# Mutating a helical minibinder against BLOC-1 subunit 7

The target was biogenesis of lysosome-related organelles complex 1 subunit 7 from Pneumocystis, possibly a single domain of it.

Target sequence: MESQKNILNYLEKDHEISHSLHDLLDPLIKTMFLNLKNVYNTKKKLKEQLDCLIEKLKIYLDLVNSHVLEGIYSDCIQLKARIELIHKTFEEIKSRIEKCSILNQY

Starting binder, 93 residues: PSAAERIYEILKVAALRLEGLIFLNEDVEELEEVQERIEILKEIFKKMLEQQMAKAKTEEEKAEVKAVMKIADKTFKELEKAVKEKIEAVKAN

Predicted complex (target, then binder):
Amino acid sequence: MESQKNILNYLEKDHEISHSLHDLLDPLIKTMFLNLKNVYNTKKKLKEQLDCLIEKLKIYLDLVNSHVLEGIYSDCIQLKARIELIHKTFEEIKSRIEKCSILNQY
Amino acid sequence: PSAAERIYEILKVAALRLEGLIFLNEDVEELEEVQERIEILKEIFKKMLEQQMAKAKTEEEKAEVKAVMKIADKTFKELEKAVKEKIEAVKAN
């Protein structure tokens, strides 16, 4: 929040000299915005899926019905490969961030 | 697959989703909401596994439920630690 406002203020102050800098920075800003949008959508999806799972498990606890448990299990198995791929992507991002941090210590 | 095995697979999916939310969230208030969901799920899995232990008739069935209970305990301890560490990291920055 504070960092976002600081970035915006910086760009506004440099407005007069900004045409060639804007051409350079525009693709970076667009890429950053797309990445933030993807993070937001992923967070929302994960939260919705988790809350849906919680509600289904609460129903299972009330009814203790094997068909309810089997349904929850089947849904989870179908999604397991996609969730594991997301986590492999997170581990790659973490590794790249660590490499950039090490390289930037010059 | 047995009910205990199905609960174990559901636990793995829940844990992966929680880990994703811990990784992606950089706001203390949102991380505290994840912390609440960890608490809710910990209690849910405790109750489900207690129900399975009560239904278990053979020593084989009891051992399977106990194994899933140990995994759940470890899983939620790790998640509690991870979200707590993430909150402290966000506060330090």

The site was a long helical surface spanning target V39 to K94, with hydrophobic residues such as L46, L50, L57 and I83 among charged ones such as K43, K47 and K80. Binder helices 1 and 2 lay against it.

All structures and effects on binding came from prediction, not measurement. Each candidate was made from, and compared with, the best design so far, called the reference. Mutations always refer to the binder.

## K12E and E19Q

The modelled interaction got stronger, and this candidate became the reference. On helix 1, K12 had sat beside the like-charged target K80. E12 formed a salt bridge with it, although it also lay near target E84. Position 19 only grazed target H87 before and after, so replacing repulsion with attraction at 12 was the likelier cause.

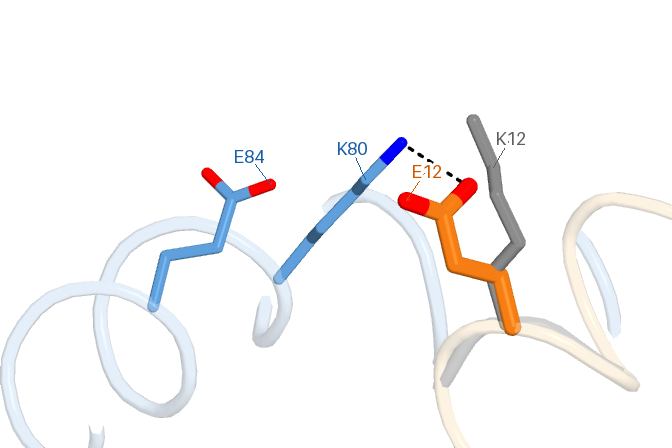
K12E beside target K80 and E84, with the old side chain gray, the new one orange and target residues blue. These views use one predicted model apiece and draw its polar contacts as dashes; the description keeps to bonds found in a majority of the models.

## G20L and F23L

This pair was predicted to be harmless but no gain, and was not kept. Where glycine had hardly reached the target, L20 met target L46, I86 and H87. L23 held the phenylalanine's contacts with target F90 and K94 and added E91. Binder L16 lost target H87, however, which may have offset the added packing.

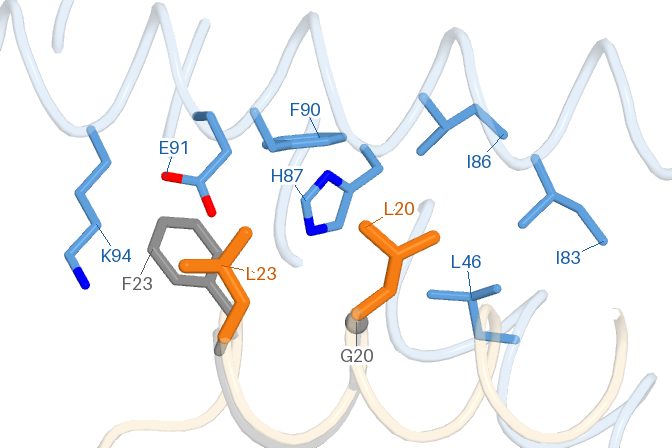
G20L and F23L near target L46, I86, H87, F90 and K94.

## V13M and L18F

The candidate underperformed in silico and was dropped. M13 added target I83 to the valine's C76 and K80, while F18 met only target L50, as leucine had. Binder E12 lost its bridge to target K80, and binder I10 lost target L57. The extra bulk on helix 1 may have disturbed its neighbors.

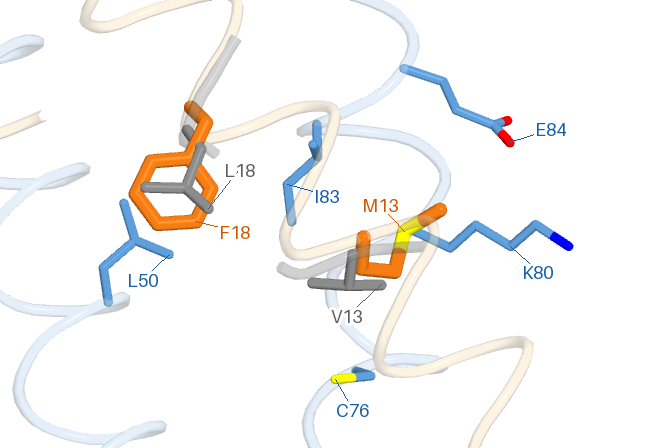
V13M and L18F with target L50, C76, K80 and I83.

## R6M and R17L

These mutations were predicted to be helpful and entered the reference. M6 gave up a salt bridge to target E70 but lay against target L69, E70 and Y73. L17 kept the arginine's contacts with target L46, Q49, L50 and I83, without its hydrogen bonds to Q49. In that largely hydrophobic patch, leucine plausibly avoided the cost of burying a charge, though either mutation could have contributed.

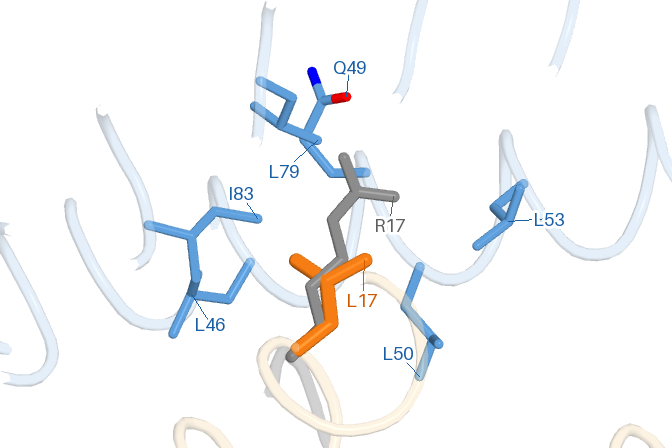
R17L among target L46, Q49, L50 and I83.

## L17M and K84E

The modelled interaction was essentially unchanged, so the reference stood. M17 retained the leucine's partners and also reached target L53, suggesting that another flexible hydrophobic side chain could serve here. Position 84, on helix 3, had no lasting target contact with either charge.

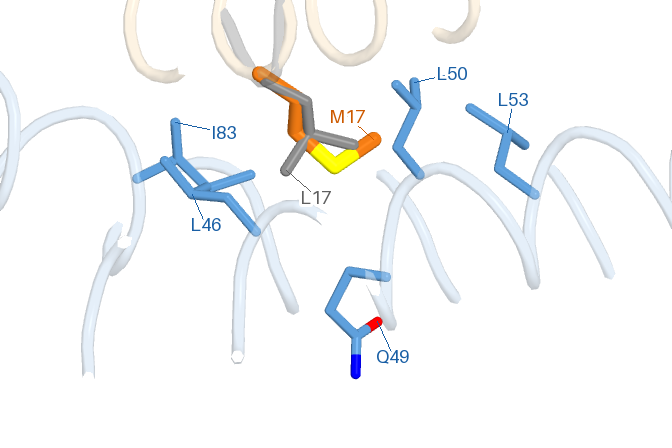
L17M with target L46, Q49, L50, L53 and I83.

## Q19E and F23L

In silico, this candidate matched the reference without replacing it. Position 19 still only brushed target H87. L23 traded the ring's contacts with target F90 and K94 for E91, so aromatic packing at this end of helix 1 appeared dispensable.

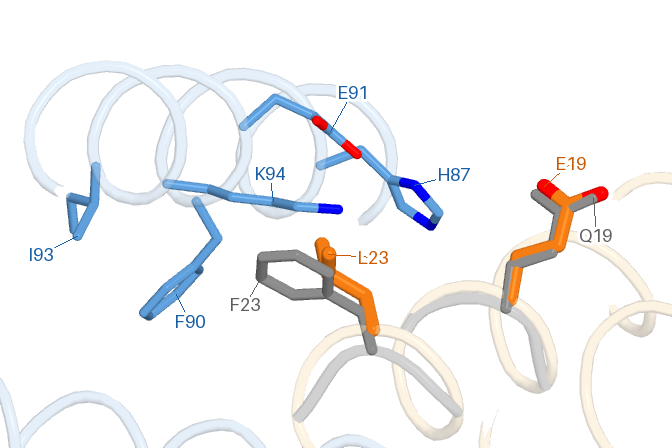
Q19E and F23L near target H87, F90, E91 and K94.

## E29D and A54K

Both together were predicted to be harmless, and neither was adopted. These helix 2 positions had no persistent target contact before or after, which probably explained the indifference.

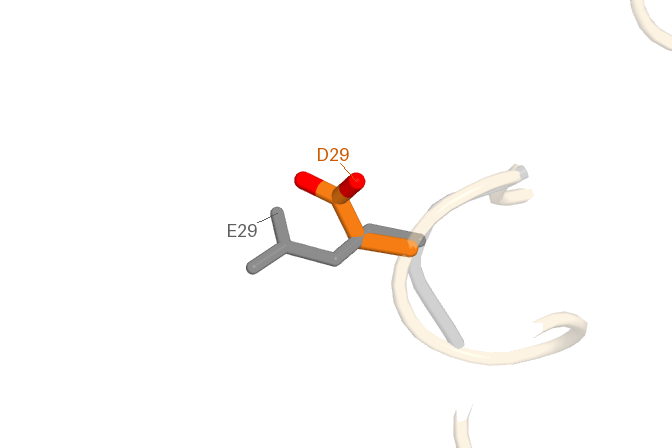
E29D, with no target residue close enough to be drawn.

## L16Y and L17Y

The modelled interaction got weaker, and the pair was discarded. Y16 swapped side-chain contact with target H87 for E84, to which it hydrogen-bonded. Y17 added target L53, while binder L21 lost target K43. The added contacts did not explain the decline, but adjacent bulky rings with polar tips may have fitted less well than leucines.

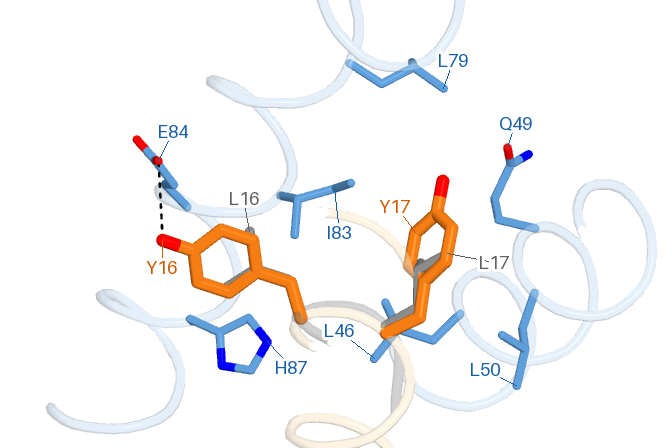
L16Y and L17Y with target L46, L50, I83, E84 and H87.

## L21M and Q52N

The candidate performed about as well as the reference in silico and was set aside. On helix 1, M21 kept target L46 and K47 but lost K43 and L50. On helix 2, the shorter N52 lost the glutamine's hydrogen bond to target Y60. Those contacts seemed to have some slack.

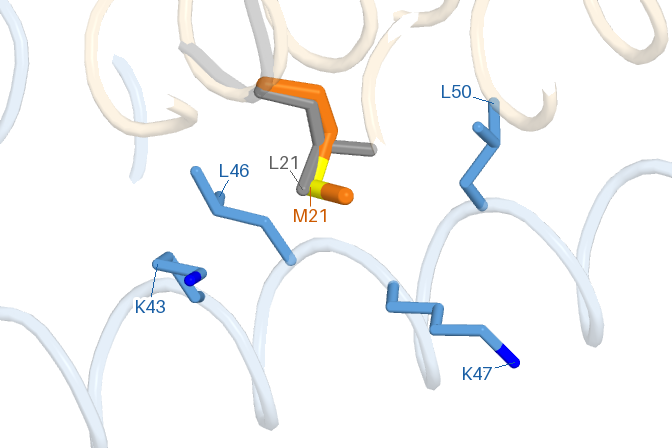
L21M beside target K43, L46, K47 and L50.

## I10F and R37I

This pair was predicted to be very harmful and was rejected. I10 had nestled among target L57, I72, Y73 and C76, while R37 on helix 2 had touched target L50 and I54 and bridged to D51. The binder shifted, leaving F10 against target L21, L25, I29 and I102, and I37 just brushing target M32. An oversized ring, the lost salt bridge or both could have dislodged it.

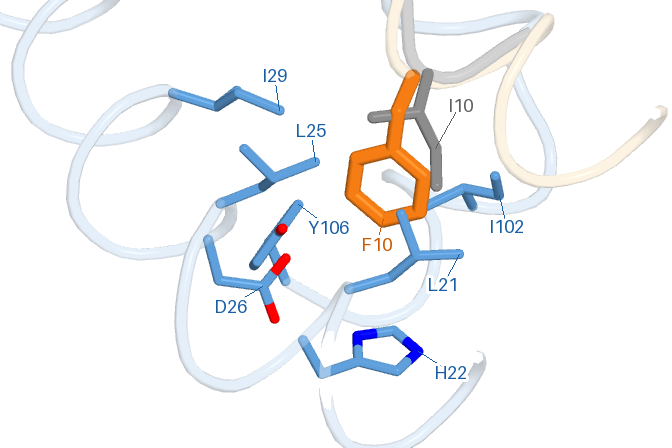
I10F near target L21, L25, I29 and I102, with the old binder laid onto the new pose.

## L17Q and L24F

The candidate underperformed in silico and was not carried forward. Q17 lost target L46 and placed a polar amide beside target L50 and I83. At the end of helix 1, F24 gained target V39, L46 and I86 but lost F90. Poorer hydrophobic packing at 17 was a plausible cause, although the ring at 24 could not be cleared.

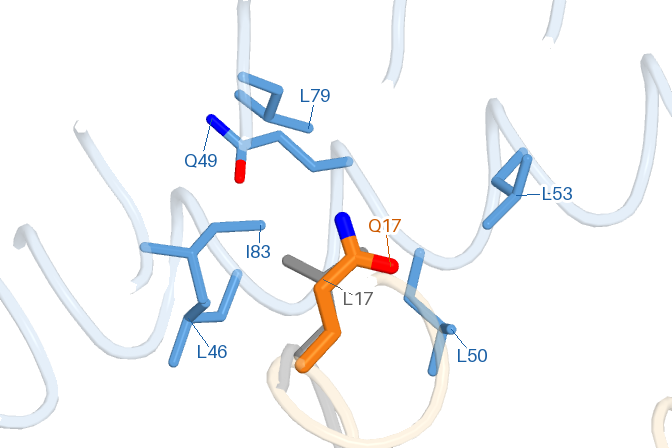
L17Q with target L46, Q49, L50 and I83.

## E9K and I10Y

The modelled interaction got much weaker, leaving the reference in place. E9 had touched target Y73 and I77 and bridged to K80, whereas K9 only skimmed target E70. Y10 kept target L57 and met L69 but lost I72, Y73 and C76. As with phenylalanine, a ring seemed ill suited to the isoleucine's pocket, though a positive charge near target K80 may also have hurt.

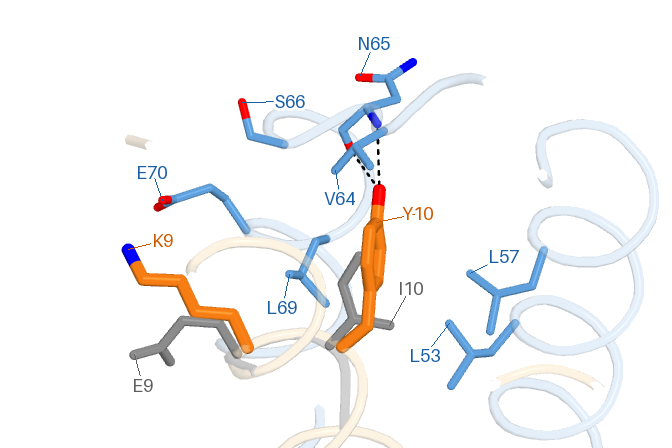
E9K and I10Y near target L57, L69 and E70, with the old binder laid onto the new pose.

## L17R and E30W

These mutations were predicted to be strongly harmful and were dropped. R17 hydrogen-bonded to the backbone of target Q49 but lost L46 and I83. On helix 2, W30 exchanged a salt bridge with target K43 for contact with target K47. A charge in the hydrophobic patch and a bulky ring among lysines could both have been costly.

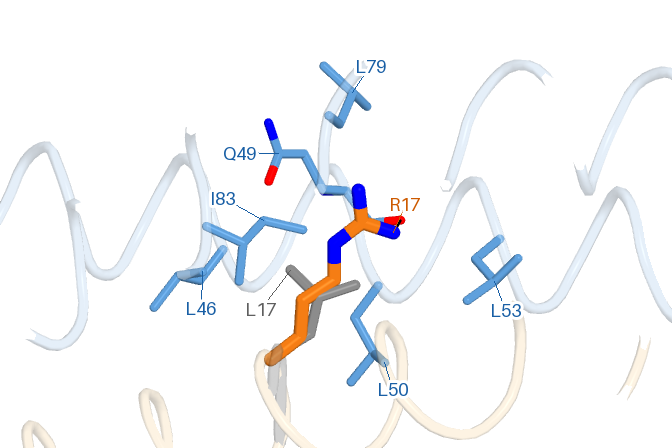
L17R among target L46, Q49, L50 and I83.

## E30K and K47T

The modelled interaction held steady, and the reference was retained. K30 lost the bridge to target K43 and found no stable partner, while binder T47 touched target L61 as the lysine had. The bridge from binder E33 to target K47 also disappeared. These salt bridges thus seemed expendable, making bridge loss alone an unlikely explanation for the previous candidate.

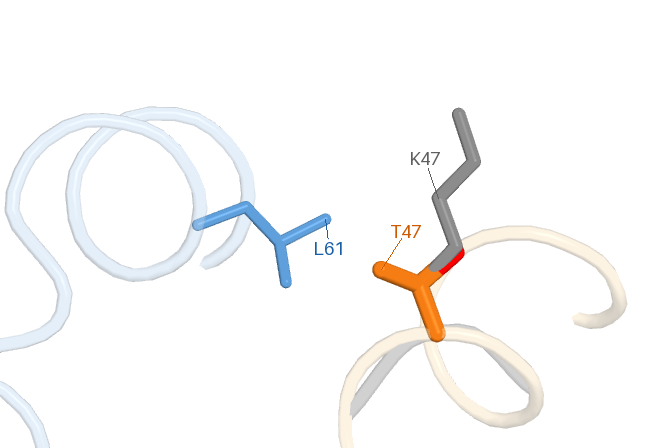
K47T beside target L61.

## L18Y and G20H

This candidate underperformed in silico and was discarded. Y18 met target L50 just as leucine had, and H20, like glycine, made only glancing contact with target L46 and H87. Binder L16 lost its hold on target H87, but that had also happened with G20L and F23L at no net cost. The contacts left the decline largely unexplained.

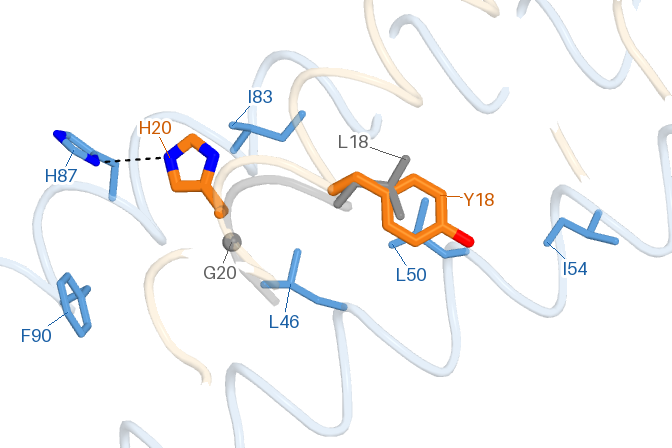
L18Y and G20H with target L46, L50, H87 and F90.

## E9A and I44R

The pair was predicted to be harmless, without earning adoption. A9 kept target Y73 but lost I77 and the K80 bridge, so that bridge appeared optional with binder E12 present. On helix 2, R44 lost target L57, kept L61, gained K58 and hydrogen-bonded to the backbone of I54, perhaps compensating for the lost packing.

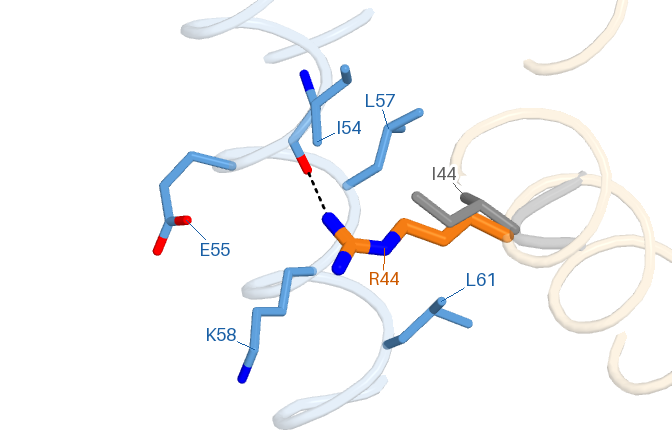
I44R near target I54, L57, K58 and L61.

## L17R and Q19E

The modelled interaction got weaker, and the reference stayed. R17 kept all the leucine's partners and regained its hydrogen bonds to target Q49, while E19 remained at the fringe of target H87. Since Q19E had appeared in a neutral pair, arginine was the likelier culprit. Its hydrogen bonds apparently did not repay placing a charge in this patch.

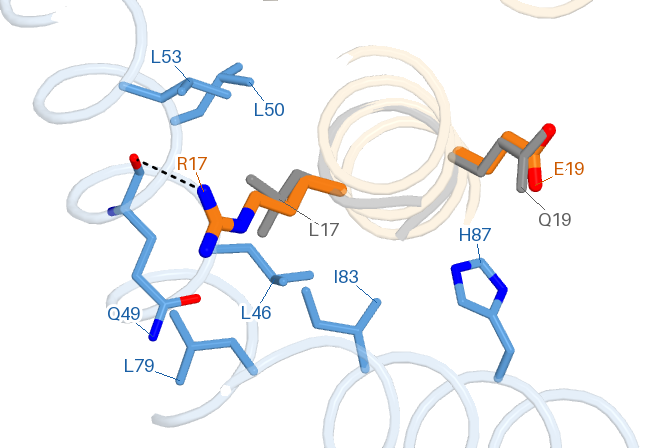
L17R and Q19E with target L46, Q49, L50, I83 and H87.

## The final design

The best design carried R6M, K12E, R17L and E19Q. It far outperformed the starting binder in silico, with a confidently predicted interface.

Final sequence: PSAAEMIYEILEVAALLLQGLIFLNEDVEELEEVQERIEILKEIFKKMLEQQMAKAKTEEEKAEVKAVMKIADKTFKELEKAVKEKIEAVKAN

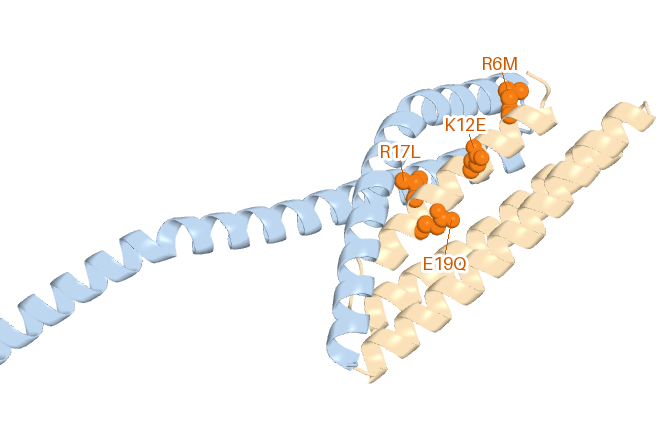
The final complex, with the target pale blue, the binder pale orange and side chains that differ from the start as orange spheres.

## What the predictions favor

The predictions favored aliphatic side chains along helix 1: isoleucine at 10 against target L57, I72, Y73 and C76, and leucine or methionine at 17 against target L46, L50 and I83. They also favored an acid at 12, facing target K80. Binder M6, V13, L16, L18, L21 and L24 completed that face. On helix 2, R37 paired with target D51, while L41, F45 and M48 covered target I54, L57, Y60 and L61. These helix 2 residues were never tested in isolation.

Binder positions 19, 23, 29, 44, 47, 52, 54 and 84 tolerated the substitutions tried. The changes to avoid were rings at 10, 16 or 18, and arginine, glutamine or tyrosine at 17, with the caveat that every mutation came with a partner. Extra contacts or hydrogen bonds alone did not reliably strengthen predicted binding; matching the size and polarity of each patch seemed to matter more.